The target is a phytocyanin domain-containing protein from Vigna: MLVLCSDMAHATNYVVGGRDGWSTNASSWSGKVFKTGDKLLFVYDATKHNVVVVDQGGYNSCSAPAGSKTYQTGHDYIQLLKGLSYFISSFPGDCQAGTKFSCTAL

The starting binder is a nanobody: QVQLVESGGGLVQAGGSLRLSCAASGFTISTQKVHWYRQAPGKEREWVAAISPDGGSTHYADSVKGRFTISRDNAKNTVYLQMNSLKPEDTAVYYCNVLVLTSPFYGIDYWGQGTQVTVSS

At the outset, the nanobody's CDR3 loop lies along the target strand bearing Asn13, Tyr14 and Val15 and reaches target Trp29 and Leu41, while loop and framework residues meet target His75 and Tyr77. Numbering runs sequentially along each chain and follows no antibody scheme. Every verdict on binding, like every structure, is computed rather than measured. Each design is made from the best one so far, called the parent sequence.

Binder Gly107, in CDR3, shares a backbone hydrogen bond with target Asn13. In the computational model, does swapping Gly107 to Thr tighten or loosen the complex?

It loosens the modelled complex, and the swap is dropped. No reliable pose emerges, but threonine's polar side chain, branched next to the backbone, may fit poorly against the target strand.

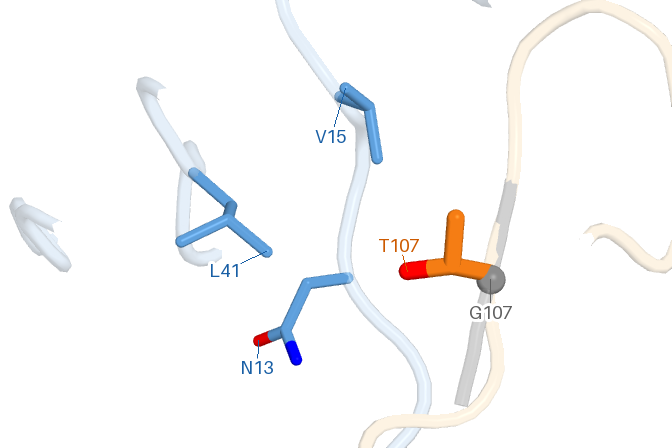
Gly107 to Thr, with the old residue in gray, the new in orange, and target Asn13, Val15 and Leu41 in blue. Only one of the repeated predictions is pictured each time, with dashes for its possible hydrogen bonds; the text goes by what most predictions agree on, which may be fewer bonds.

Binder Phe105, in CDR3, rests against target Tyr14, Gly17, Gly18 and Trp29, with a backbone hydrogen bond to Val15. Is predicted binding lower or higher after Phe105 to Pro?

Neither; it is essentially the same, and the parent sequence stays. Proline keeps Tyr14, Trp29 and the backbone bond but loses the glycines, while binder Tyr106 leaves target Asn13. The lost contacts apparently contribute little.

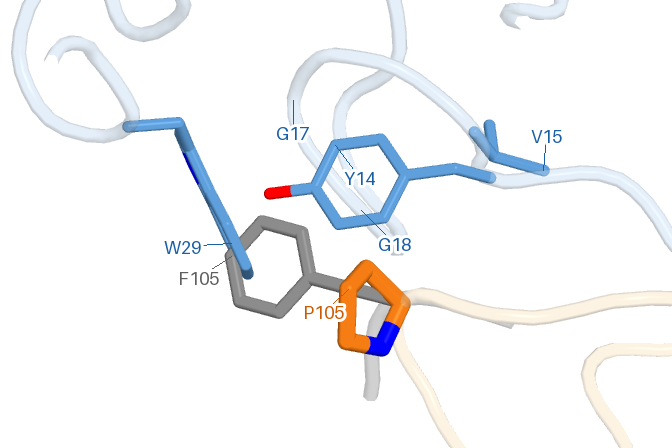
Phe105 to Pro, beside target Tyr14, Val15, Gly17, Gly18 and Trp29.

Binder Asp109, in CDR3, lies against target His75 and Tyr77 and hydrogen-bonds to both. Would you estimate that Asp109 to Thr improves, impairs or maintains binding?

It is predicted to impair binding, so Asp stays. The model cannot place this design with confidence. A hydroxyl probably cannot replace a carboxylate in bridging those target side chains.

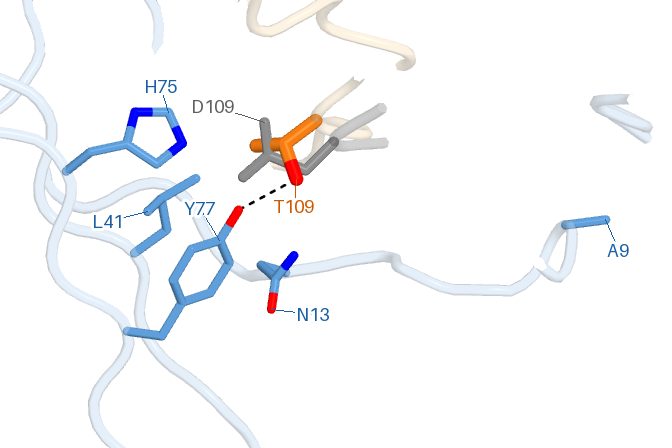
Asp109 to Thr, with target Leu41, His75 and Tyr77.

The same aspartate, bonded to target His75 and Tyr77, can also have its charge reversed. True or false: Asp109 to Lys strengthens predicted binding.

False; predicted binding gets weaker, with no dependable pose, and the swap is discarded. Lysine is longer and its charged tip cannot accept hydrogen bonds, which likely breaks the link.

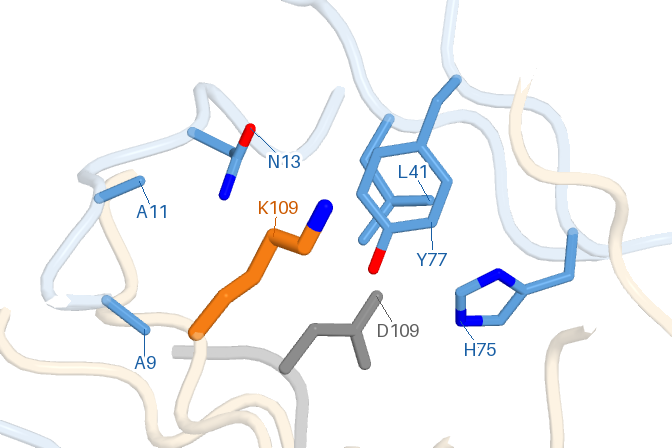
Asp109 to Lys, with target Asn13, Leu41, His75 and Tyr77.

In CDR3, binder Gly107 bonds to the backbone of target Asn13, and binder Tyr110 leans on target His10. Is a design with Gly107 to Arg and Tyr110 to Val a stronger binder than the parent sequence?

No, it is predicted to be weaker, and neither swap is kept. The pose is uncertain. A charge near target Val15 or the loss of a ring against His10 could be responsible, but the effects cannot be separated.

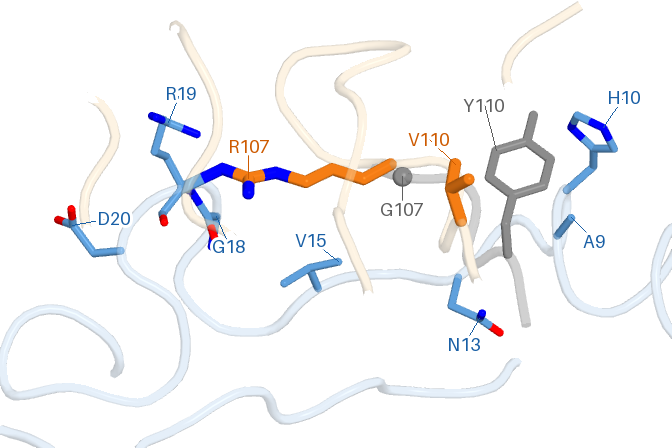
Gly107 to Arg and Tyr110 to Val, with target His10, Asn13, Val15 and Arg19.

Binder His59, in CDR2, has no steady target contact, while Phe105 touches target Tyr14, Gly17, Gly18 and Trp29. Does His59 to Asp together with Phe105 to Trp compromise binding?

It doesn't; it strengthens predicted binding, and both swaps enter the parent sequence. Trp105 keeps Tyr14, Trp29 and the backbone bond to Val15, and trades the glycines for packing against target Val15, Lys32, Phe34 and Phe101. Asp59 sits near the like charge of target Asp45. The larger ring filling an aromatic pocket is a plausible explanation, though neither swap is tested alone.

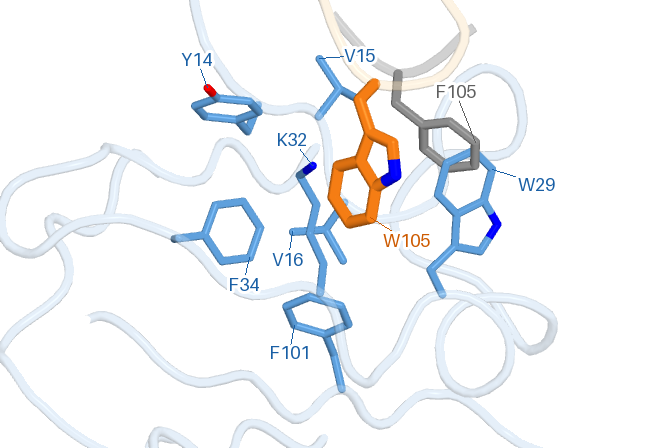
Phe105 to Trp, among target Tyr14, Trp29, Lys32, Phe34 and Phe101.

Binder His35, in CDR1, only grazes target Val43. Does His35 to Lys tighten or loosen the modelled complex?

Neither; it is about unchanged, and His stays. Lysine brushes target Val43 and His75. Elsewhere, binder Ile108 gains contact with target His10 and binder Trp105 loses its packing against target Val15. Position 35 seems too peripheral for this swap to matter.

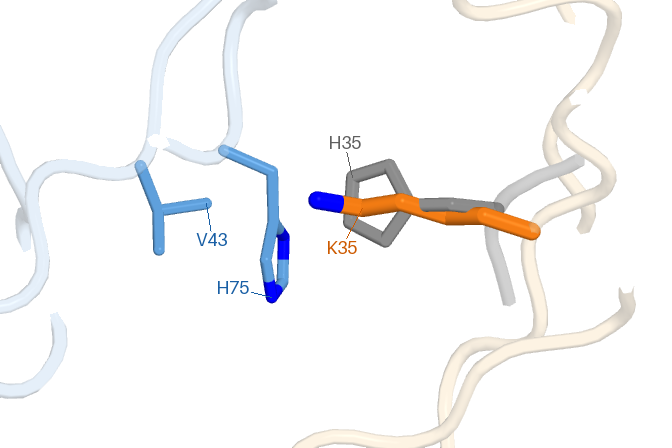
His35 to Lys, near target Val43 and His75.

Binder Gly107 meets target Asn13 through its backbone alone. Is computed binding lower or higher after Gly107 to Phe?

Much higher, and Phe107 joins the parent sequence. The backbone bond goes, but the new residue spreads over target Asn13, Tyr14, Val15, Leu41 and Tyr77, while binder Leu99, Leu101 and Trp105 give up their packing against Val15. A flat, nonpolar ring probably covers this largely hydrophobic patch in a way that threonine and arginine cannot.

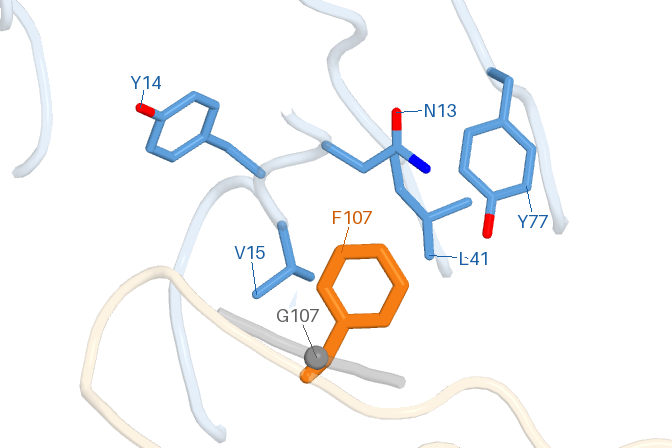
Gly107 to Phe, with target Asn13, Tyr14, Val15, Leu41 and Tyr77.

Binder Asn97, at the base of CDR3, makes only glancing contact with target His75. Is Asn97 to Tyr likely to improve, impair or maintain binding?

It greatly impairs predicted binding and is rejected. No convincing pose remains. The original light contact does not explain so large a loss, though a bulky ring may crowd the residues around His75.

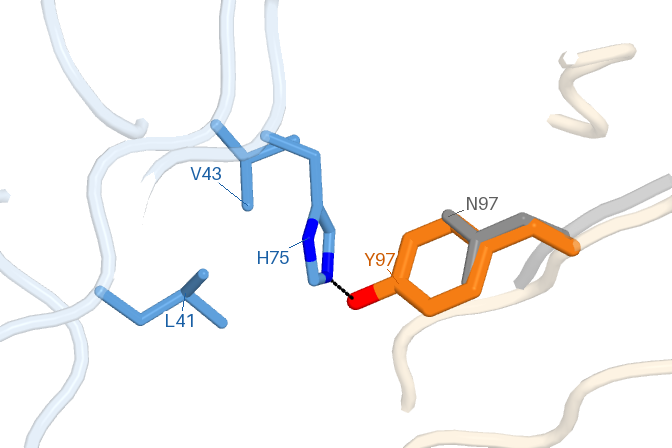
Asn97 to Tyr, near target Leu41, Val43 and His75.

Binder Asp109 still hydrogen-bonds to target His75 and Tyr77. True or false: Asp109 to Leu strengthens modelled binding.

False; modelled binding gets far weaker, the pose becomes unreliable, and Asp stays. Leucine has roughly aspartate's shape without its oxygens, suggesting that filling the space is not enough.

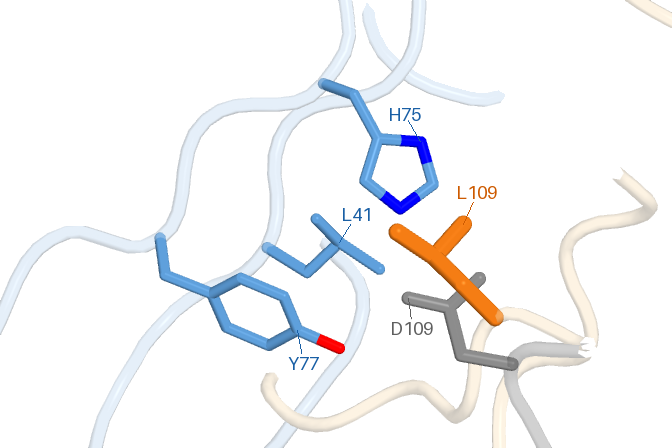
Asp109 to Leu, laid onto the earlier design's pose, with target Leu41, His75 and Tyr77.

Binder Leu99, in CDR3, sits against target Leu41. Is the Leu99 to Asp design a stronger binder than the parent sequence?

No, it is predicted to be far weaker, and Leu stays. The model finds no secure placement. Burying a carboxylate against a hydrophobic side chain would probably strip away its water with little in return.

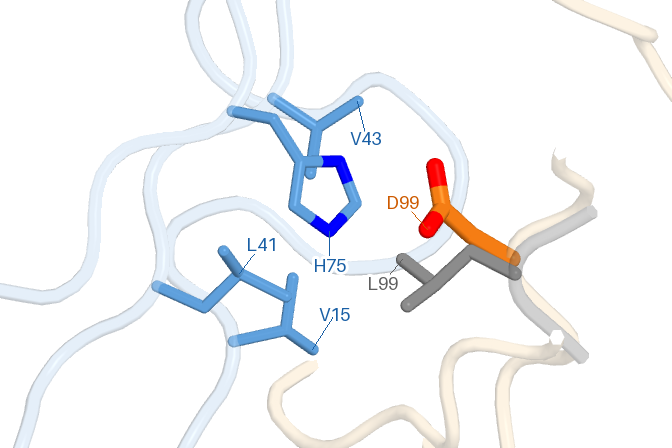
Leu99 to Asp, laid onto the earlier design's pose, with target Val15, Leu41, Val43 and His75.

Binder Asp109 offers target His75 and Tyr77 a carboxylate, whereas asparagine carries a neutral amide of similar size. Does Asp109 to Asn compromise binding?

Yes, predicted binding is severely compromised, with no trustworthy pose, and the swap is dropped. The failure of so close a mimic suggests that the site needs the negative charge, or both oxygens as hydrogen-bond acceptors.

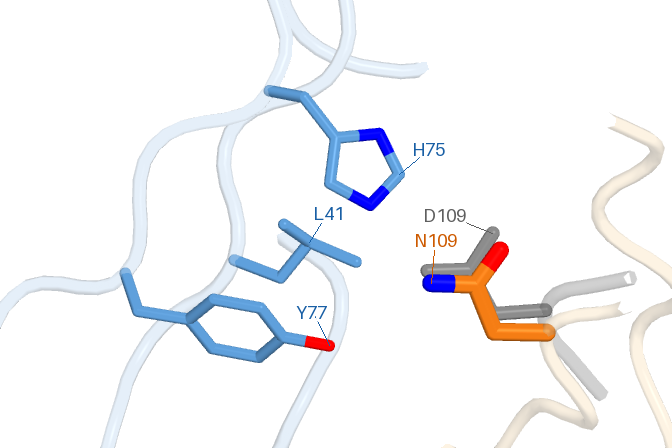
Asp109 to Asn, beside target Leu41, His75 and Tyr77.

In CDR3, binder Tyr106 touches target Tyr14, and binder Phe107 covers target Asn13, Tyr14, Val15, Leu41 and Tyr77. Do Tyr106 to Trp and Phe107 to Val together tighten or loosen the modelled complex?

They loosen it greatly, leaving the pose unresolved, and neither is kept. Valine, short and branched like threonine, probably cannot cover the patch, although the bulkier Trp106 may share the blame.

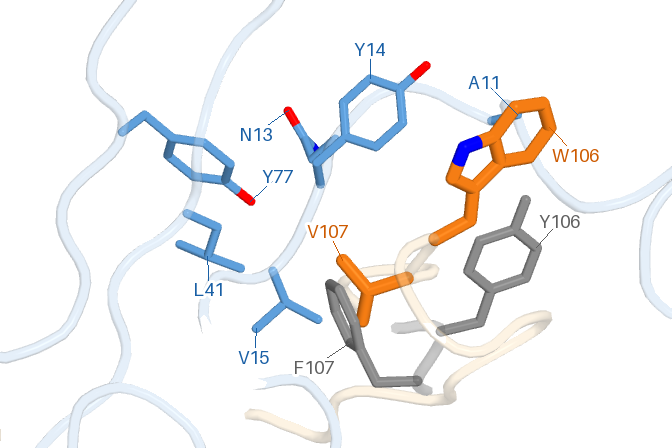
Tyr106 to Trp and Phe107 to Val, with target Asn13, Tyr14, Val15, Leu41 and Tyr77.

Binder Trp105 nestles among target Tyr14, Trp29, Lys32, Phe34 and Phe101, while binder Asp109 bonds to target His75 and Tyr77. Is predicted binding lower or higher after Trp105 to Phe with Asp109 to Ser?

Far lower, and the parent sequence stands. There is no firm pose to inspect. Since the starting binder tolerates Phe105, the missing carboxylate is the likelier cause, but both swaps may contribute.

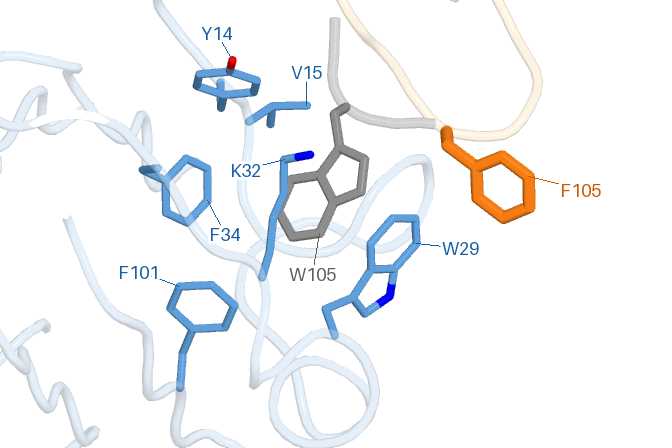
Trp105 to Phe, laid onto the earlier design's pose, with target Tyr14, Trp29, Lys32, Phe34 and Phe101.

Take the same binder residues, one in the aromatic pocket and one bonded to target His75 and Tyr77. Would you expect Trp105 to Gln with Asp109 to Thr to improve, impair or maintain binding?

The pair sharply impairs computed binding and is set aside. The model settles on no clear arrangement. Thr109 is already unfavorable alone, and a polar glutamine among the target's rings may add to the cost.

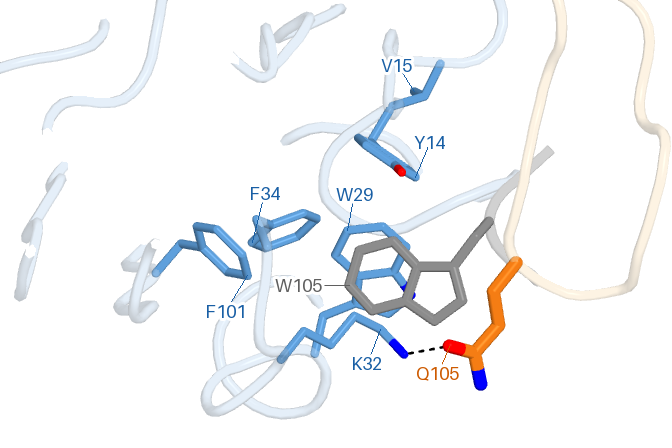
Trp105 to Gln, among target Tyr14, Trp29, Lys32, Phe34 and Phe101.

Binder Pro104, in CDR3, presses against target Trp29. True or false: Pro104 to Gly strengthens predicted binding.

False; predicted binding gets much weaker, so Pro stays. Glycine merely skims target Val15, Gly18 and Trp29. Proline likely supplies both a nonpolar face for Trp29 and the stiffness that positions binder Trp105.

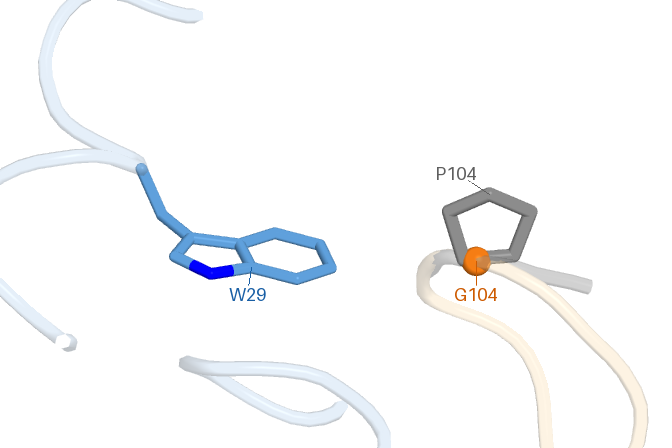
Pro104 to Gly, next to target Trp29.

Binder Tyr106 lies between Trp105 and Phe107 and contacts target Tyr14. Is the Tyr106 to Thr design a stronger binder than the parent sequence?

Yes, it is predicted to be stronger, and the swap is kept. Threonine still touches Tyr14, and binder Leu99 regains target Val15. These small changes do not clearly explain the gain, though threonine's preference for an extended backbone may help seat the neighboring rings.

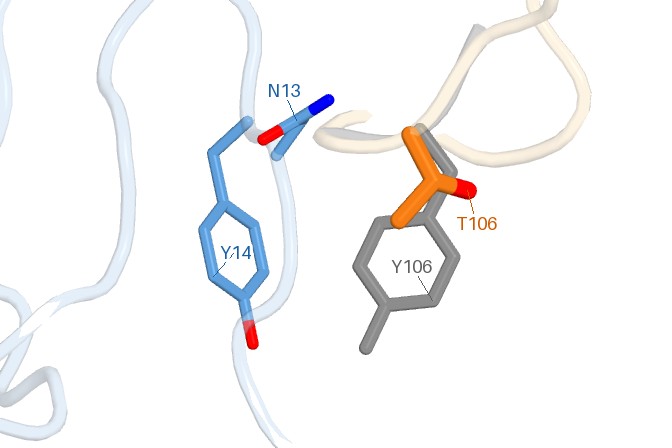
Tyr106 to Thr, beside target Asn13 and Tyr14.

The best design overall carries His59 to Asp, Phe105 to Trp, Tyr106 to Thr and Gly107 to Phe, and is predicted to bind far better than the start: QVQLVESGGGLVQAGGSLRLSCAASGFTISTQKVHWYRQAPGKEREWVAAISPDGGSTDYADSVKGRFTISRDNAKNTVYLQMNSLKPEDTAVYYCNVLVLTSPWTFIDYWGQGTQVTVSS

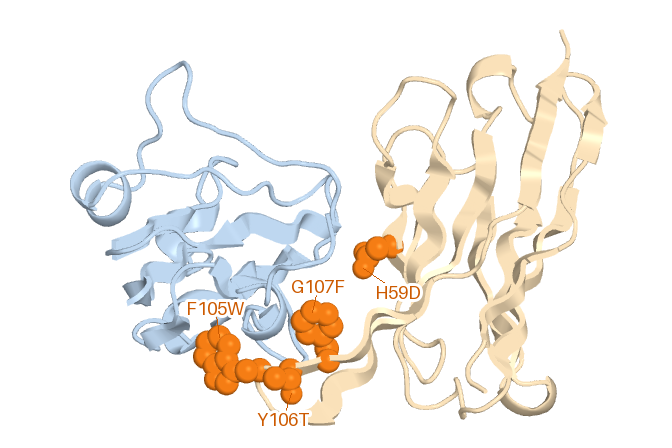
The final complex, with the target in pale blue, the binder in pale orange, and side chains that differ from the start as orange spheres.

Against this target, the predictions favor a CDR3 that combines nonpolar packing with a precise polar anchor. The clearest gain comes from Phe at binder position 107, over target Val15, Leu41 and Tyr77. Binder Leu99 supplies a hydrophobic neighbor on that patch, and Pro104 a rigid ring against target Trp29. Trp at 105 reaches the pocket lined by target Tyr14, Trp29, Phe34 and Phe101, although its benefit is seen only alongside binder Asp59, which in the final model forms a salt bridge with target Lys48 while remaining near Asp45. At binder position 106, the smaller Thr is preferred to Tyr.

The anchor is binder Asp109, hydrogen-bonded to target His75 and Tyr77, with the nanobody's framework Tyr37, Arg45 and Trp111 also gathered around His75. The predictions favor keeping that aspartate, since even Asn fares badly. They also favor avoiding a bulky ring at 97, a negative charge at 99, glycine at 104 and short, branched side chains at 107.